# Minibinder variants against methylated-DNA--[protein]-cysteine S-methyltransferase

Target, from Actinomycetota: MTTTLHHLSVPTPTTPLTVLLDGNTVVASGFASADALRERLSEPTALVAAPADHPVGTALRAWLAGDEGALDRVEVSQPGTDFQQQVWAALRAIPAGRTRSYGEVAAAVGRPGASRAVGSACARNRLAPFVPCHRVLPADGATGAYAWGADVKRWLLDAEASATT

Starting minibinder, 86 residues: SKPRKELIEFLEELKNSPDPNARKIYEIFLEMYEEHGEEFLGNSEESAEIFNEFVDKLSAEIKKFNKKNIDAADKLIDLILNVQNQ

Modelled complex:
């Protein structure tokens, strides 16, 4: 049996943001097409356009309009190890406009020194920007890597910093 | 200990796998353990640096792994962290 997910996309100043939805839960998201996100899923998946009034679409539009907390209330789900789940939960606790180093996240999940493992967990994240791995930077202040490109990471960080006025 | 037993059992599974990528994951672990011994599995600052080197080595191989092998690498990372946290 093929899983059916809704998809929707919103424009951004960069690549459009797409989400794949199981009911009201985001199970994949990123700055790519719905087909590209589907290729990363484990199960055969059919895609159907989400209703125009889907509540996640409403949250995304509020977020783009400056409501920095709009995405925090959206239900998310992704598979992972216990450590990965701990890291992703810690990422969701980083407020918009704030950042952490990989080492700070490692300490926050009770694994001080495991900064490379935190980096690996960030690379596995399927739920950008709902699980905000863009808010994690190298300790030296560089922007760092990002699965959706440095331009997208910089835009997210700049937009979130501006919204805290 | 239970975390140590789980790690050893999974390492045996990787070592004996018919999948050459699973055996490669085991070989990377073995290389680190032969070089650093029990410090690799410890909880010191040096242990963290050794573990970070291990994760970097695994990450270099990930481009050639299918999802099953990526999941196996992630599981090994998790099991090592559990041993270190004992």
């Amino acid at each position: 049996m093929t899983t059916t997910l809704h998809h929707l996309s919103v424009p951004t100043p960069t690549t459009p943001l797409t989400v794949l939805l199981d009911g009201n839960t985001v199970v994949a998201s990123g700055f790519a097409s719905a087909d590209a996100l589907r290729e990363r899923l484990s199960e055969p998946t059919a895609l159907v356009a989400a209703p125009a009034d889907h509540p996640v679409g409403t949250a995304l539009r509020a977020w783009l309009a400056g409501d920095e907390g709009a995405l925090d209330r959206v239900e998310v789900s992704q598979p992972g190890t216990d450590f990965q789940q701990q890291v992703w939960a810690a990422l969701r606790a980083i407020p918009a406009g704030r950042t952490r180093s990989y080492g700070e996240v490692a300490a926050a999940v009770g694994r001080p020194g495991a900064s490379r493992a935190v980096g690996s967990a960030c690379a596995r994240n399927r739920l950008a920007p709902f699980v905000p791995c863009h808010r994690v930077l190298p300790a030296d202040g560089a922007t760092g890597a990002y699965a959706w490109g440095a331009d997208v990471k910089r835009w997210l960080l700049d937009a979130e910093a501006s919204a805290t006025t | 200990s239970k975390p140590r037993k789980e790690l050893i059992e999974f390492l045996e599974e990787l070592k004996n796998s018919p999948d050459p990528n699973a055996r490669k994951i085991y070989e990377i672990f073995l290389e680190m353990y032969e070089e650093h011994g029990e410090e690799f599995l410890g909880n010191s600052e040096e242990s963290a640096e050794i573990f970070n080197e291990f994760v970097d080595k695994l990450s270099a191989e990930i481009k050639k792994f299918n999802k099953k092998n990526i999941d196996a690498a992630d599981k090994l990372i998790d099991l090592i962290l559990n041993v270190q946290n004992q």

The site comprised target residues Thr81 to Gln84, the loop from Arg111 to Ala114, and the following helix bearing Arg116 and Arg124. The binder met this arginine-rich surface with helices 3 and 4. All structures and outcomes here were computed, and none was checked by experiment.

## Mutant 1

Glutamine in place of both Asn52 and Ile62 was predicted to be strongly deleterious relative to the start. In helix 3, Asn52 had hydrogen-bonded to the target backbone at Gly113 and Arg116, while Ile62 had grazed target Arg124. No reliable binding mode emerged, perhaps because the longer Gln52 misplaced its amide.

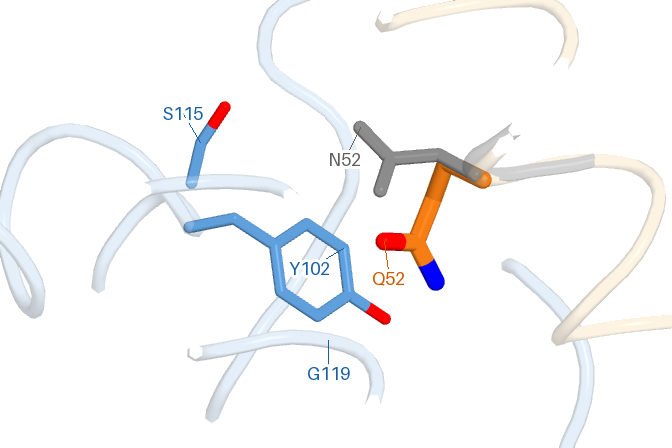
Glutamine (orange) in place of binder Asn52 (gray), with target Tyr102, Ser115 and Gly119 (blue). In every panel, a dashed line is a polar contact in that particular model; the text goes by what most predictions agree on, which may be fewer bonds.

## Mutant 2

With lysine in place of Asp78 and asparagine in place of Leu81, the design was predicted to bind far more weakly. In helix 4, Asp78 had hydrogen-bonded to the backbone of target Phe83, and Leu81 had rested against target Phe83 and Arg111. Placement became uncertain, possibly because lysine cannot accept that bond and asparagine offers little nonpolar surface.

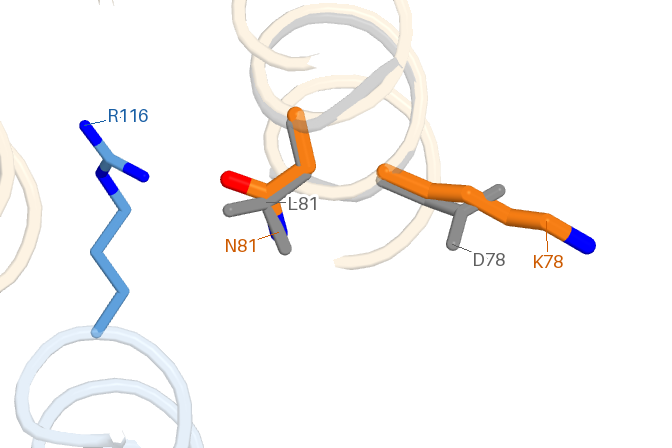
Lysine and asparagine in place of binder Asp78 and Leu81, with target Arg116.

## Mutant 3

Leucine in place of Phe51, with glutamate in place of Asn85, was predicted to be highly deleterious. Phe51 in helix 3 had contacted target Ala117, and Asn85 in helix 4 had contacted target Arg111. The resulting complex was too uncertain to explain the loss.

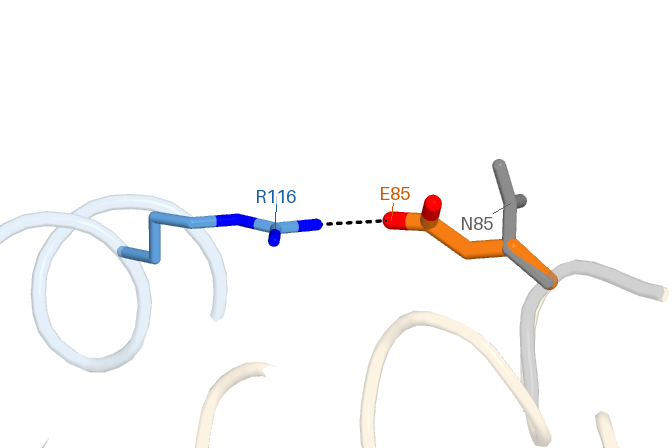
Glutamate in place of binder Asn85, with target Arg116.

## Mutant 4

Glutamine in place of Met32 and phenylalanine in place of Lys67 gave much weaker predicted binding. Position 32, in helix 2, made no lasting target contact either way. Lys67, in helix 4, had touched target Ser42 near the like-charged Arg126. Phe67 instead met target Ala36, Arg40 and Trp148 in a different pose, suggesting that the ring favored a poorer arrangement.

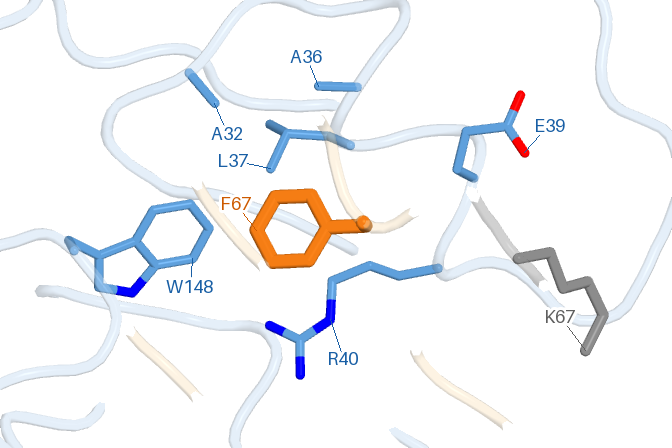
Phenylalanine in place of binder Lys67, with target Ala36, Arg40 and Trp148.

## Mutant 5

Phenylalanine in place of Asp56, with isoleucine in place of Leu58, was predicted to be severely deleterious. Of these helix 3 residues, only Asp56 had steadily engaged the target, forming a salt bridge with its Arg116. Losing that charge may explain why no dependable pose remained.

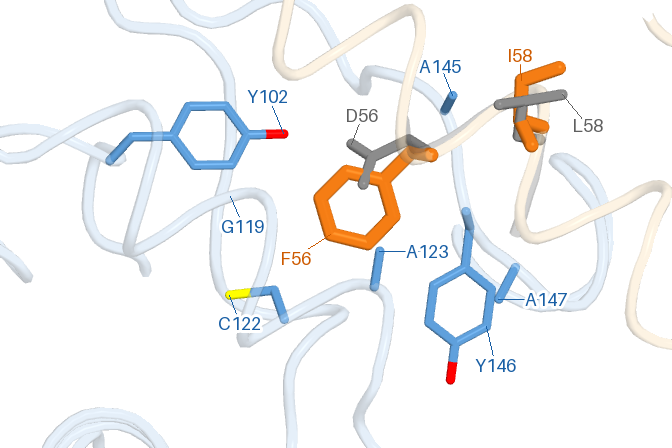
Phenylalanine and isoleucine in place of binder Asp56 and Leu58, with target Tyr102, Cys122 and Tyr146.

## Mutant 6

The mutant with glutamine in place of Ala72 and aspartate in place of Asn82 was predicted to bind far more weakly. In helix 4, Ala72 had lacked a regular partner, whereas Asn82 had hydrogen-bonded to target Arg111. Aspartate might seem suited to arginine, but the binder could not be placed reliably, and the cause stayed unclear.

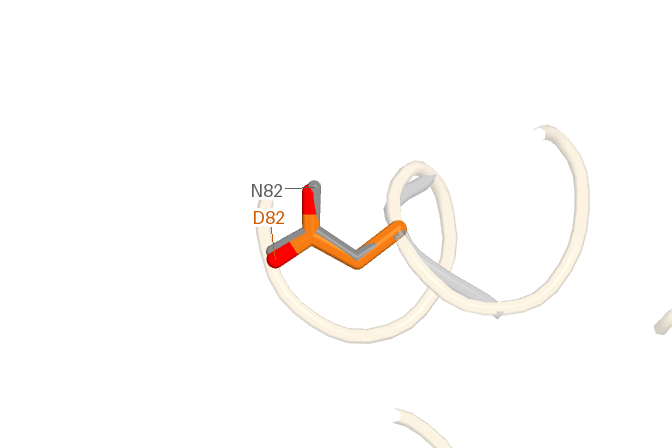
Aspartate in place of binder Asn82, with no target residue near enough to draw.

## Mutant 7

Glutamine in place of Ile62 and tryptophan in place of Leu81 were predicted to be very deleterious together. Ile62 had only brushed target Arg124, while Leu81 had fitted against target Phe83 and Arg111. The new pose was doubtful, and the indole may have been too bulky.

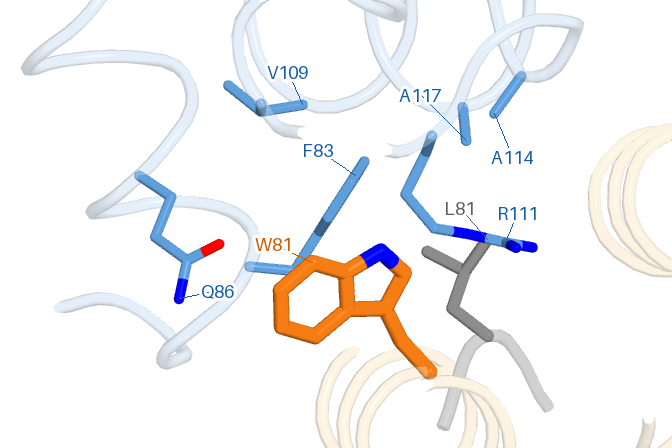
Tryptophan in place of binder Leu81, with target Phe83, Val109 and Arg111.

## Mutant 8

With alanine in place of Val55 and threonine in place of Asp78, predicted binding fell sharply. Val55, in helix 3, had leaned on target Arg116, and Asp78 had reached target Thr81 and the Phe83 backbone. The smaller or shorter replacements may have fallen short of these partners, leaving no convincing pose.

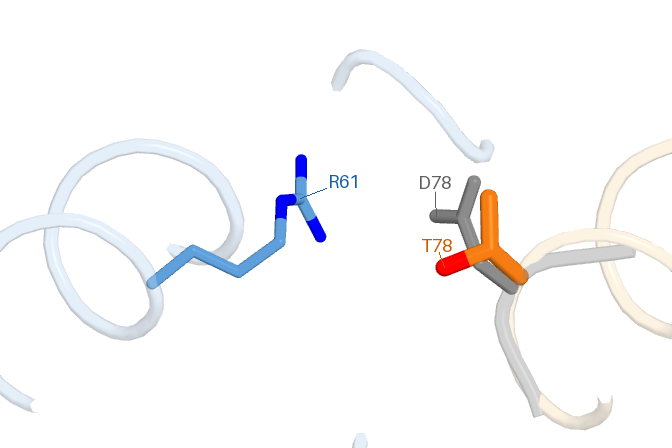
Threonine in place of binder Asp78, with target Arg61.

## Mutant 9

Glutamate in place of both Asn52 and Asp74 was predicted to be strongly deleterious. Asp74, in helix 4, had formed a hydrogen bond to target Gln84 and a salt bridge to target Arg124. Its charge was preserved, yet docking became unreliable, suggesting that length mattered here or at the backbone bonds of Asn52.

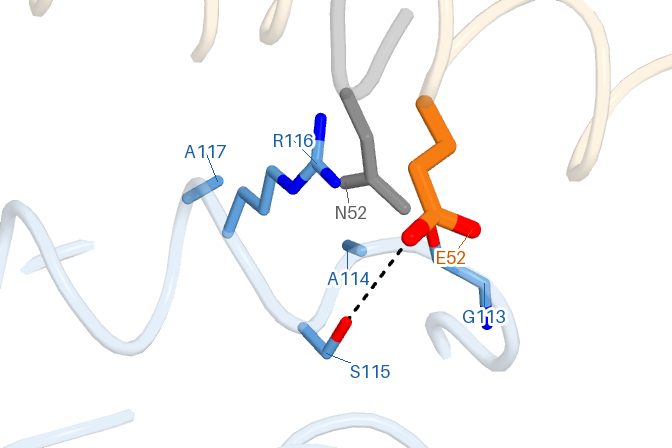
Glutamate in place of binder Asn52, with target Gly113 to Ala117.

## Mutant 10

Glutamine in place of Asp78, with alanine in place of Asn85, was predicted to be beneficial, and this mutant replaced the start as the current lead. Binder Asp78 had sat near the like-charged target Asp82. Gln78 kept the bond to the target's Phe83 backbone and added hydrogen bonds to its Thr81 and its Asp82 backbone. Ala85 only skimmed target Arg111, and binder Lys67 lost contact with target Ser42. Trading repulsion for hydrogen bonds plausibly helped, although neither mutation was tested alone.

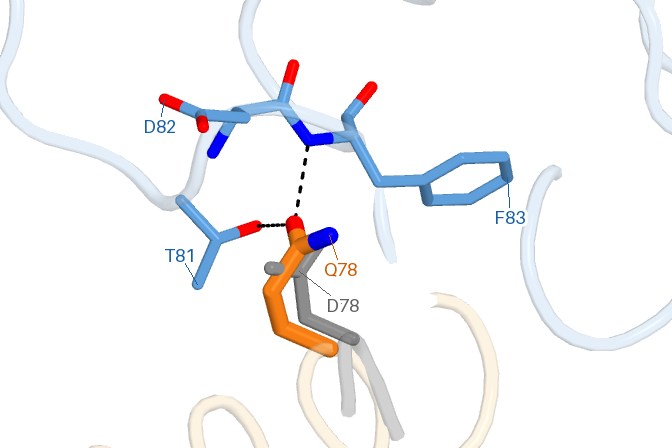
Glutamine in place of binder Asp78, with target Thr81, Asp82 and Phe83.

## Mutant 11

Tryptophan in place of Ile62 and methionine in place of Gln78 gave far weaker predicted binding than the current lead. Methionine could not reproduce the amide's hydrogen bonds, and tryptophan added bulk where Ile62 had grazed target Arg124. Either might explain the poorly defined complex.

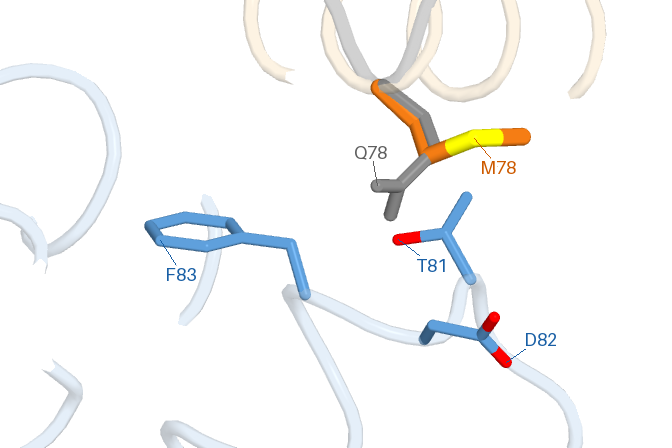
Methionine in place of binder Gln78, with target Thr81, Asp82 and Phe83.

## Mutant 12

Methionine in place of Asn52, with serine in place of Asp74, was predicted to be highly deleterious. No trustworthy pose was found, probably because the pair removed both the amide that held the target backbone and the charge that paired with target Arg124.

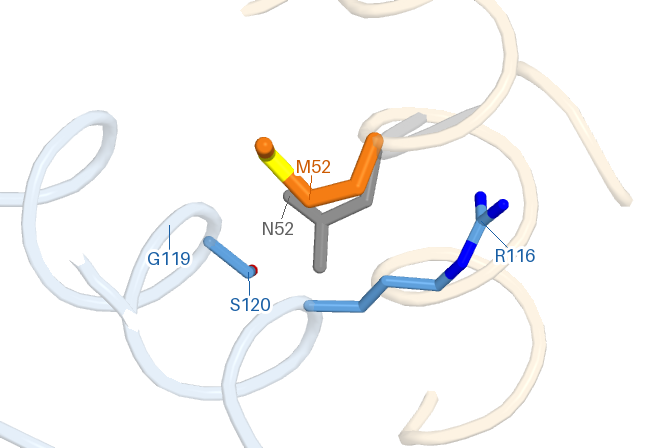
Methionine in place of binder Asn52, with target Arg116, Gly119 and Ser120.

## Mutant 13

Carrying aspartate in place of Asn52 and arginine in place of Gln78, the design was predicted to bind much more weakly. Both amides had hydrogen-bonded to the target backbone, and without them placement was uncertain. Amides can both donate and accept hydrogen bonds, which these sites may require.

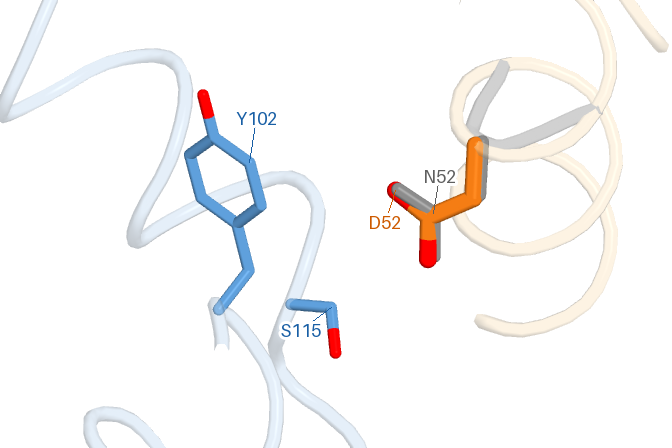
Aspartate in place of binder Asn52, with target Tyr102 and Ser115.

## Mutant 14

With leucine in place of both Ala22 and Phe51, the design was predicted to bind more tightly and became the current lead. Position 22, in helix 2, had no persistent target contact before or after. Phe51 had lain against target Ala114 and Ala117, whereas Leu51 just reached Ala114, and binder Asn52 gained a hydrogen bond to the target's Ser115 backbone. The helices may have settled differently. Leu51 had also appeared in mutant 3, so its effect apparently depended on context or was outweighed there.

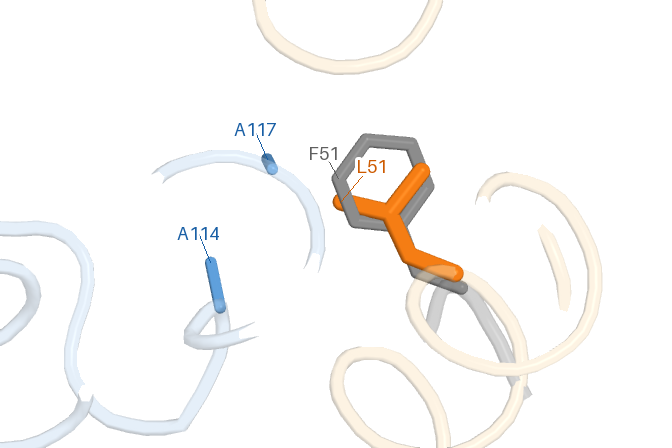
Leucine in place of binder Phe51, with target Ala114 and Ala117.

## Mutant 15

Glutamine in place of Ala48 and glutamate in place of Ile62 were predicted to be beneficial as a pair, and both joined the current lead. In helix 3, Gln48 sat against target Gly113 as alanine had, while Glu62 turned a marginal contact with target Arg124 into a salt bridge. That charge, absent from the glutamine and tryptophan tried earlier, offered a likely explanation, though Gln48 may have contributed.

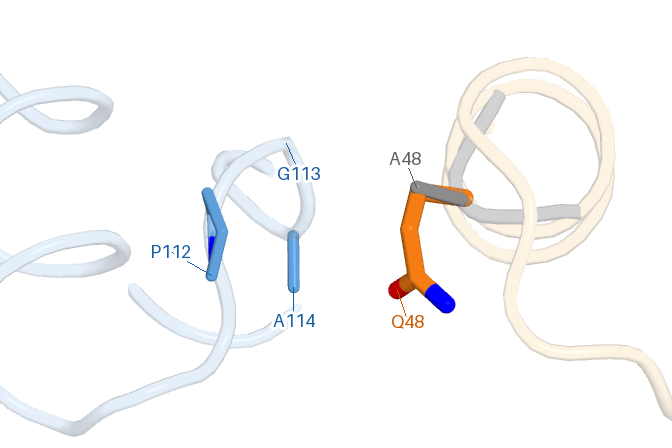
Glutamine in place of binder Ala48, with target Pro112, Gly113 and Ala114.

## Mutant 16

Tyrosine in place of both Val55 and Asp74 greatly weakened predicted binding. Val55 had nestled against target Arg116 and Ala117, and Asp74 had linked target Gln84 and Arg124. Crowding by the rings or loss of the salt bridge could explain the lack of a credible pose.

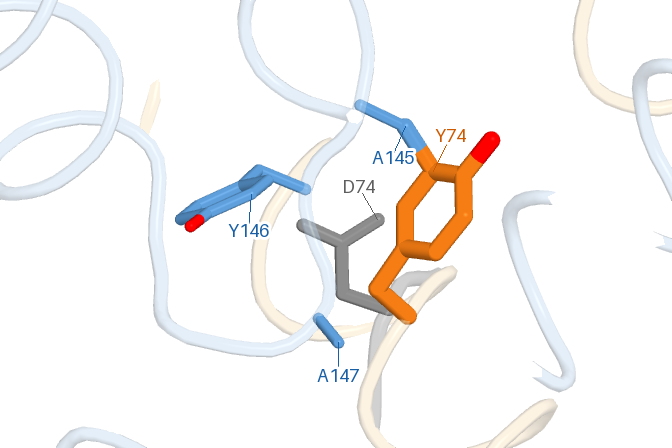
Tyrosine in place of binder Asp74, with target Ala145, Tyr146 and Ala147.

## The resulting design and the target's preferences

Mutant 15 ranked best overall, with a confidently modelled interface and far tighter predicted binding than the start. It carried Leu22, Gln48, Leu51, Glu62, Gln78 and Ala85.

Final sequence: SKPRKELIEFLEELKNSPDPNLRKIYEIFLEMYEEHGEEFLGNSEESQEILNEFVDKLSAEEKKFNKKNIDAADKLIQLILNVQAQ

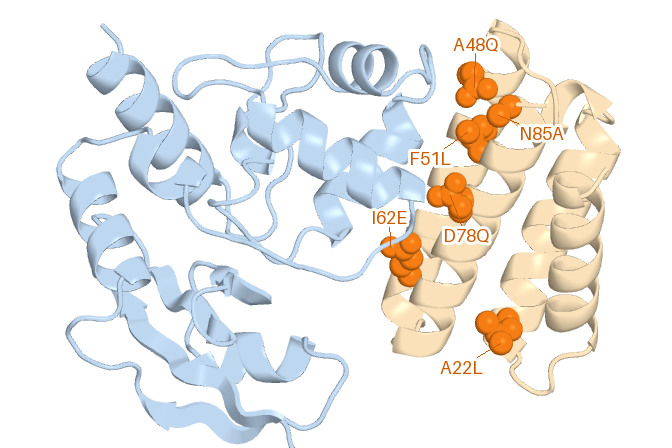
The whole final complex, with the target pale blue, the binder pale orange and side chains that differ from the start as orange spheres.

The predictions favored three kinds of side chain on the binder. Acids paired with arginines: Asp56 with target Arg116, and Glu62 and Asp74 with target Arg124. Neutral amides engaged the backbone: Asn52 at target Gly113 and Arg116, and Gln78 at target Asp82 and Phe83. Medium-sized aliphatic residues supplied packing: Val55 against target Arg116 and Ala117, and Leu81 against target Phe83 and Arg111.

The predictions disfavored every mutant that replaced binder Asn52, Val55, Asp56, Asp74 or Leu81, and every one that introduced an aromatic ring at the interface. Negative charge was not favored everywhere, since mutants with acids at binder positions 52, 82 or 85 fared poorly. Because all mutations came in pairs, these preferences for single positions remained inferences.